# Single replacements in a minibinder against a Burkholderiales RloB domain-containing protein

The target was an RloB domain-containing protein from Burkholderiales, or possibly one domain of it: MAKRAAPPAQHAVRRAALLVGEGFAEQAFLSHLKSLYVQRGTKYITIKTAKGKGGAYVLNFALNQSRYFAFDEVAAMLDTDAAWGDDQRALAAREKVLVFECQPCLEALLLAVAGERVPQGNSARIKRAFEQALGGEAHDPKLYLNKFPKQVLDDACKRLPVLAAVVKFLTD

The starting design was a 67-residue minibinder: NLEYDPRRSPEEIEKEREKKMDFLLSFRKLIRDAKEKSPELEKLAIKVVKEAAKQLGLSEDELFAVQ

The site on the target combined strand residues (A16, Y44, I45, T46, K48), helical residues (K34, S66, R67, Y68) and loops (H11 to R14, R40, F69 to D72). All structures and binding effects here were computed rather than measured, and could be mistaken. Each step made one replacement in the parent sequence, meaning the best design up to that point.

## 1. Q67R

Arginine replaced Q67 in the binder's terminal loop. The starting design had no reliable placement on the target, so the glutamine had no contacts to describe. The prediction flagged Q67R as probably making little difference to affinity. The variant could not be placed reliably either, and the parent sequence stayed as it was.

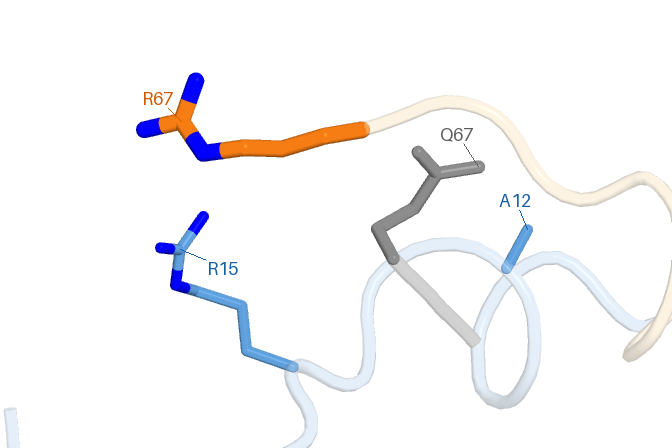
Q67R with target A12 and R15, showing the old side chain in gray, the new one in orange and target residues in blue. Here and below, any dashes link polar atoms that lie close in one sampled model; the description keeps to bonds found in a majority of the models.

## 2. E18D

E18, in helix 2 of the still unplaced binder, was shortened to aspartate. With E18D, predicted binding improved greatly, and the variant became the parent sequence.

The binder now had a defined position, with D18 hydrogen bonding to target Y44 through both backbone and side chain. Aspartate has glutamate's charge but one methylene less, so the gain probably came from geometry, with the carboxylate held at a suitable distance from the tyrosine.

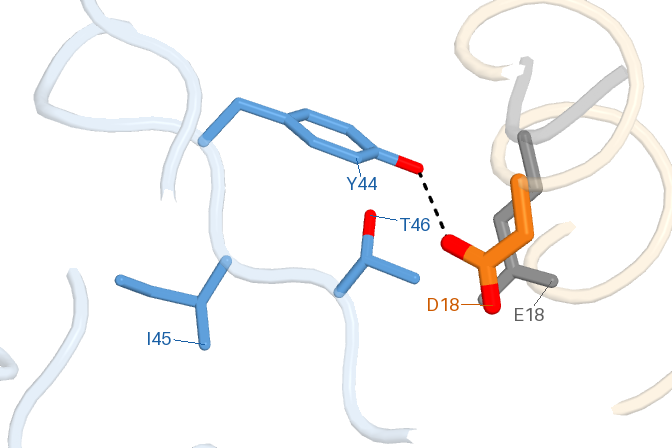
E18D with target Y44, I45 and T46.

## 3. R28L

Leucine replaced the binder's R28, in helix 2, which had only grazed target V13 and A70. R28L weakened modelled binding severely and was discarded. The variant had no dependable placement. Although arginine's contacts had looked marginal, its charge or polar reach may have mattered beside these target loops.

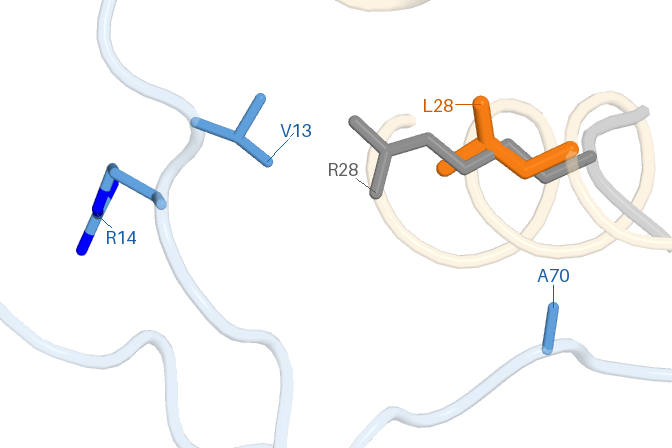
R28L with target V13, R14 and A70.

## 4. A65S

A65, in the binder's helix 4, rested against target V13 and was changed to serine. In terms of binding the target, A65S was predicted to make the binder inferior to the parent sequence, so alanine stayed.

S65 made a backbone-to-backbone hydrogen bond with target R14, but the packing against V13 was gone. A hydroxyl was probably a poor neighbour for that nonpolar valine.

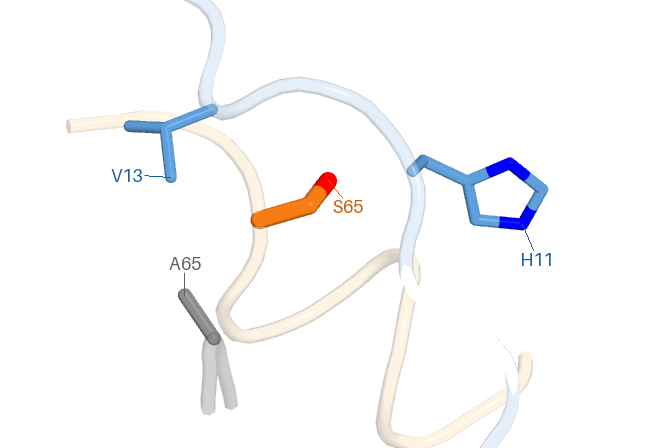
A65S with target H11 and V13.

## 5. K29Y

Tyrosine replaced K29 in the binder's helix 2, where lysine had lain against target R67 and Y68. K29Y was flagged for a large predicted loss of affinity and was dropped. No trustworthy complex emerged. A rigid, bulky ring may not have fitted where the slender lysine could bend along the surface.

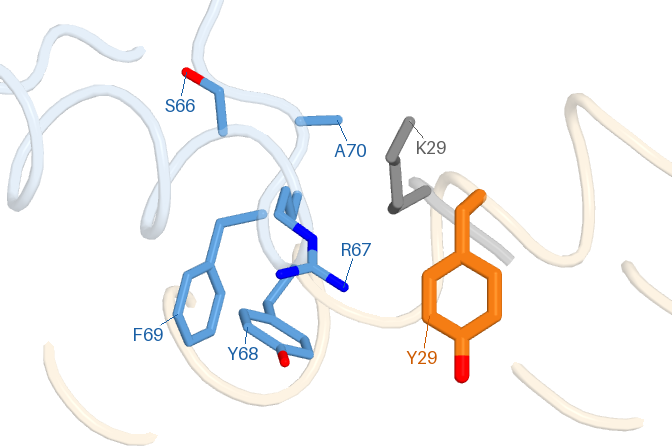
K29Y with target S66, R67, Y68, F69 and A70.

## 6. V66T

The binder's V66, in helix 4, brushed target V13 and was exchanged for the similarly shaped threonine. With V66T, computed binding suffered, and valine was retained.

T66 still brushed V13, and binder K29 gained packing against target A70, so the contacts did not explain the loss. Threonine's polarity may have been unwelcome within the binder itself.

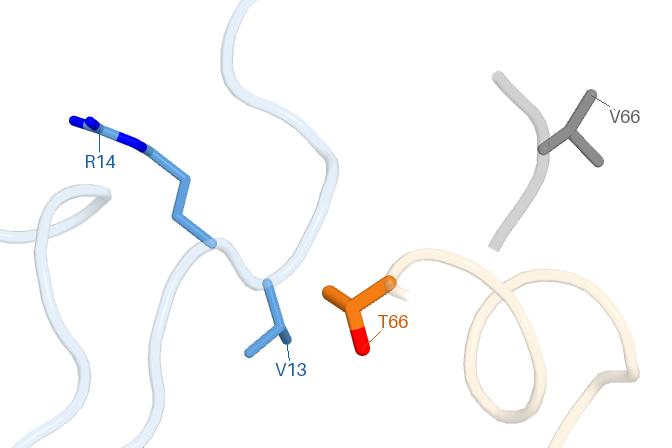
V66T with target V13 and R14.

## 7. L25N

Asparagine replaced L25 in the binder's helix 2. Leucine had nestled among target A16, F69, A70 and F71, with its backbone hydrogen bonded to that of A70. L25N worsened expected binding sharply and was not kept.

The binder lost its reliable placement. Asparagine is close to leucine in size, but its amide likely gained too little from this hydrophobic patch to repay the cost of leaving water.

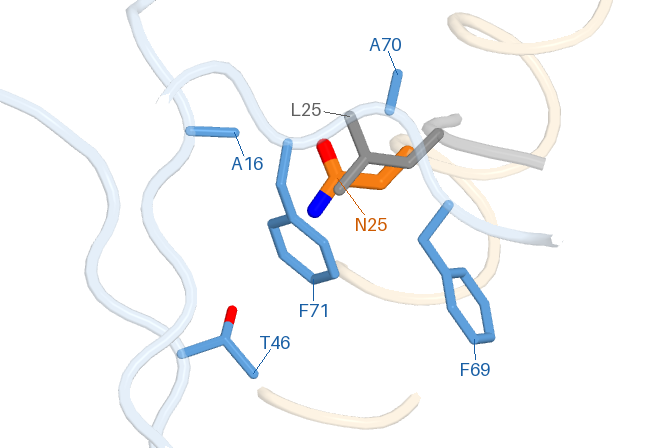
L25N with target A16, T46, F69, A70 and F71.

## 8. E14R

E14, in the binder's helix 2, formed a salt bridge with target K34 and was switched to arginine. In predicted binding, E14R left the binder far inferior to the parent sequence, and it was rejected. The variant could not be positioned with confidence. Reversing the charge presumably removed the attraction to K34 and may have added repulsion.

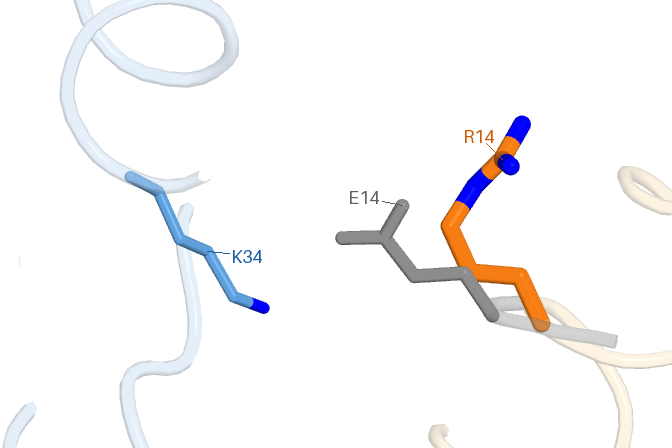
E14R with target K34.

## 9. A34G

Glycine replaced the binder's A34, a helix 2 residue with no persistent target contact. A34G was flagged for a predicted gain in affinity and joined E18D in the parent sequence.

G34 had no persistent contact either, but binder R28 now packed against target A70, hydrogen bonded to its backbone and formed a salt bridge with target D72. Glycine usually destabilizes helices, yet here it may have allowed a small adjustment that seated R28 better.

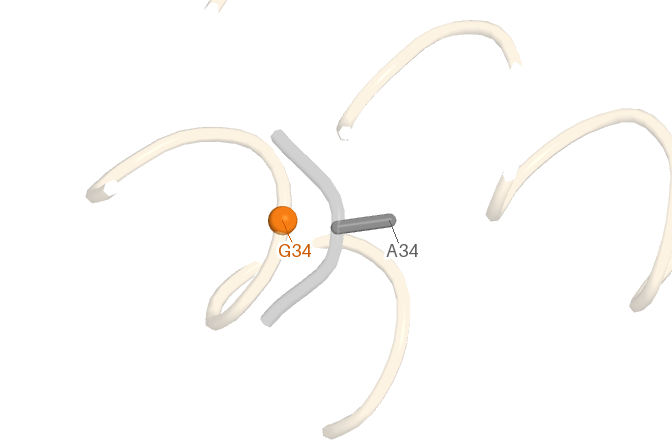
A34G, with no target residue close enough to be drawn.

## 10. R17I

The binder's R17, in helix 2, became isoleucine. It had sat near the like charge of target R40 while making a backbone hydrogen bond to target Y44. With R17I, modelled binding suffered heavily, so arginine remained.

I17 only skimmed Y44. Binder D18 lost its backbone hydrogen bond to Y44 and its packing against target T46, and binder L25 no longer packed against target A70. The β-branched isoleucine probably disturbed the seating of the helix, outweighing any relief of charge repulsion.

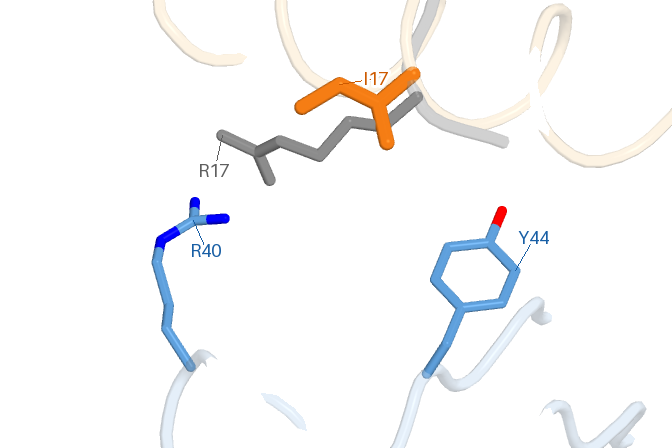
R17I with target R40 and Y44.

## 11. E62R

Arginine replaced E62 in the binder's helix 4, a position without lasting target contact. E62R worsened predicted binding and was set aside. R62 found no lasting partner, but the binder shifted on the target. Direct contacts offered no explanation, although a charge reversal could have acted at longer range.

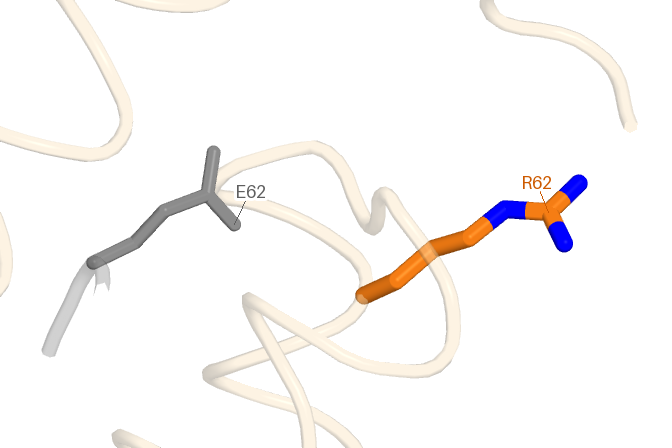
E62R, with no target residue near enough to be shown.

## 12. A65L

The binder's A65, now in light contact with target H11, A12, V13 and R14, was enlarged to leucine. In terms of binding the target, A65L was expected to make the binder superior to the parent sequence, and it was carried forward.

L65 packed against V13, and binder D61 gained packing against A12. Together with the loss for serine in step 4, this suggested that the target loop favored a nonpolar side chain large enough to reach V13 firmly.

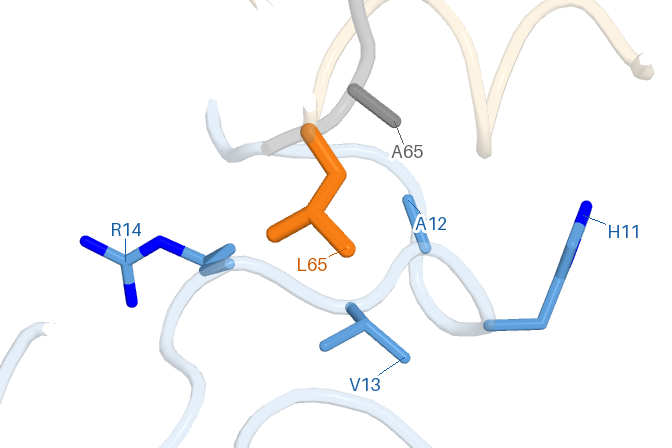
A65L with target H11, A12, V13 and R14.

## 13. R32E

Glutamate replaced R32 in the binder's helix 2, where arginine had formed a salt bridge with target D72. R32E was flagged for a large loss of computed affinity and was discarded.

E32 merely grazed target A70, and the binder shifted. Its R28 lost the hydrogen bond to the A70 backbone, and its D61 lost the packing against target A12. Turning an attraction to D72 into a repulsion likely unsettled the wider interface.

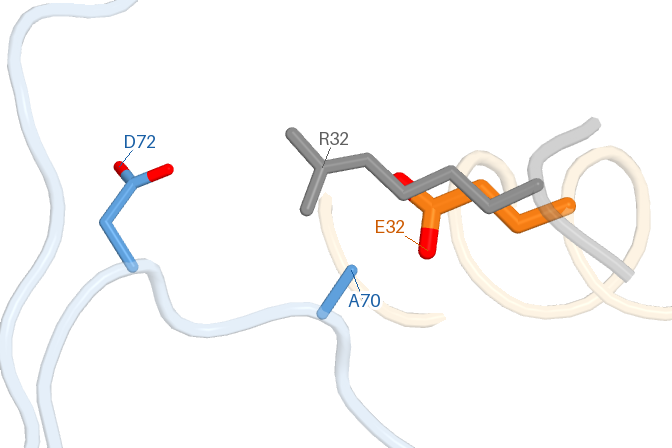
R32E with target A70 and D72.

## 14. L25A

The binder's L25, still packed among target A16, F69, A70 and F71 and backbone bonded to A70, was trimmed to alanine. With L25A, predicted binding fell steeply, and leucine stayed.

No reliable placement remained. Since small, nonpolar alanine and larger, polar asparagine both fared badly, this patch apparently needed bulk and hydrophobicity together.

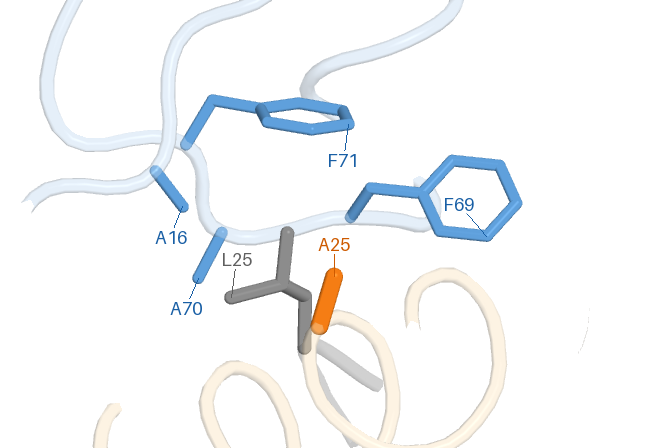
L25A with target A16, F69, A70 and F71.

## 15. E14V

Valine replaced the binder's E14, the salt-bridge partner of target K34. E14V greatly worsened modelled binding and was dropped. The binder again lacked a dependable position. Neutral valine could not repel K34 as arginine might have, so the missing salt bridge was the simplest explanation for both results.

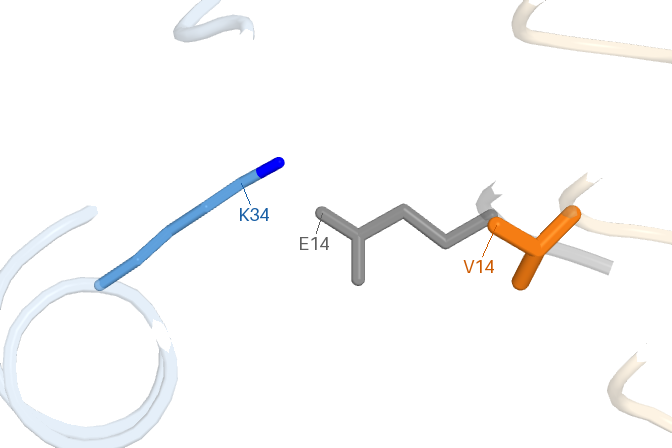
E14V with target K34.

## 16. D18E

The binder's D18, which hydrogen bonded to target Y44 and lay against target T46, was returned to glutamate. In expected binding, D18E made the binder far inferior to the parent sequence, so aspartate was kept.

E18 made only glancing contact with Y44. Binder K29 gained packing against target F69, but binder L25 and D61 lost theirs against target A70 and A12, respectively. As in step 2, the extra methylene seemed to spoil the fit.

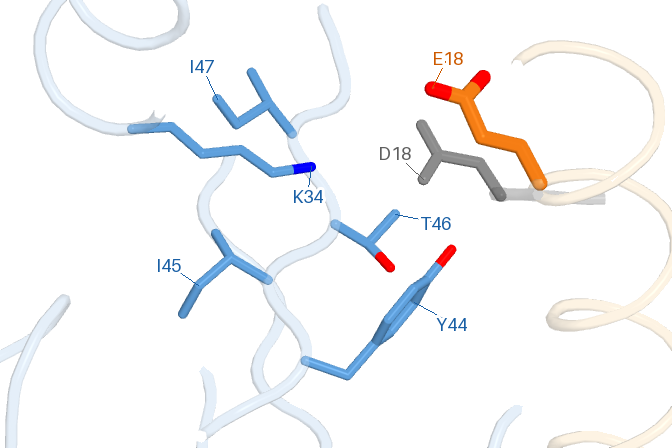
D18E with target K34, Y44, I45, T46 and I47.

## The best design and what the target favored

The best design carried E18D, A34G and A65L. It was predicted to bind far better than the starting design, with a confidently modelled interface.

Its sequence was: NLEYDPRRSPEEIEKERDKKMDFLLSFRKLIRDGKEKSPELEKLAIKVVKEAAKQLGLSEDELFLVQ

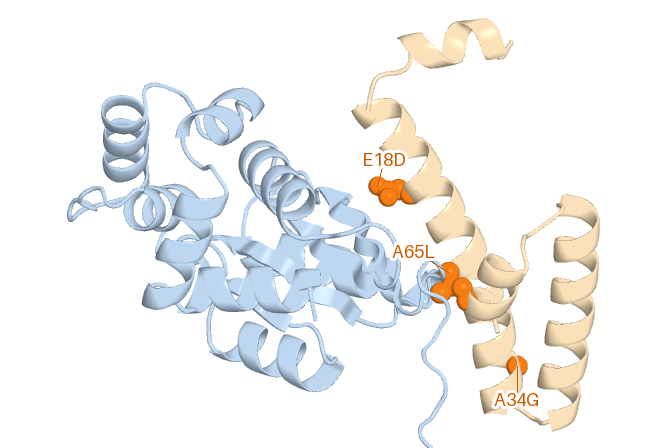
The whole final complex, with the target in pale blue, the binder in pale orange and the side chains that differ from the start as orange spheres.

The predictions favored an interface carried mainly by the binder's helix 2. At its centre, they called for a bulky hydrophobic residue at position 25, facing target A16, F69, A70 and F71, and a short aspartate at position 18, facing target Y44 and T46. Complementary charges flanked this centre, with binder E14 meeting target K34, and binder R28 and R32 meeting target D72. Long, flexible side chains were preferred at binder R17 and K29, which lay against target Y44 and Y68, respectively.

Binder M21 also packed against target A16 and Y44, binder D22 paired with target K48, and both D22 and binder S26 touched target F69, although these positions were never varied. Farther along the binder, the predictions favored glycine at 34, apparently indirectly, and leucine at 65, against target V13.

They disfavored removing or reversing the binder's paired charges, lengthening D18, shrinking L25 or making it polar, and placing isoleucine at 17 or tyrosine at 29. In helix 4, they argued against serine at 65, threonine at 66 and arginine at 62.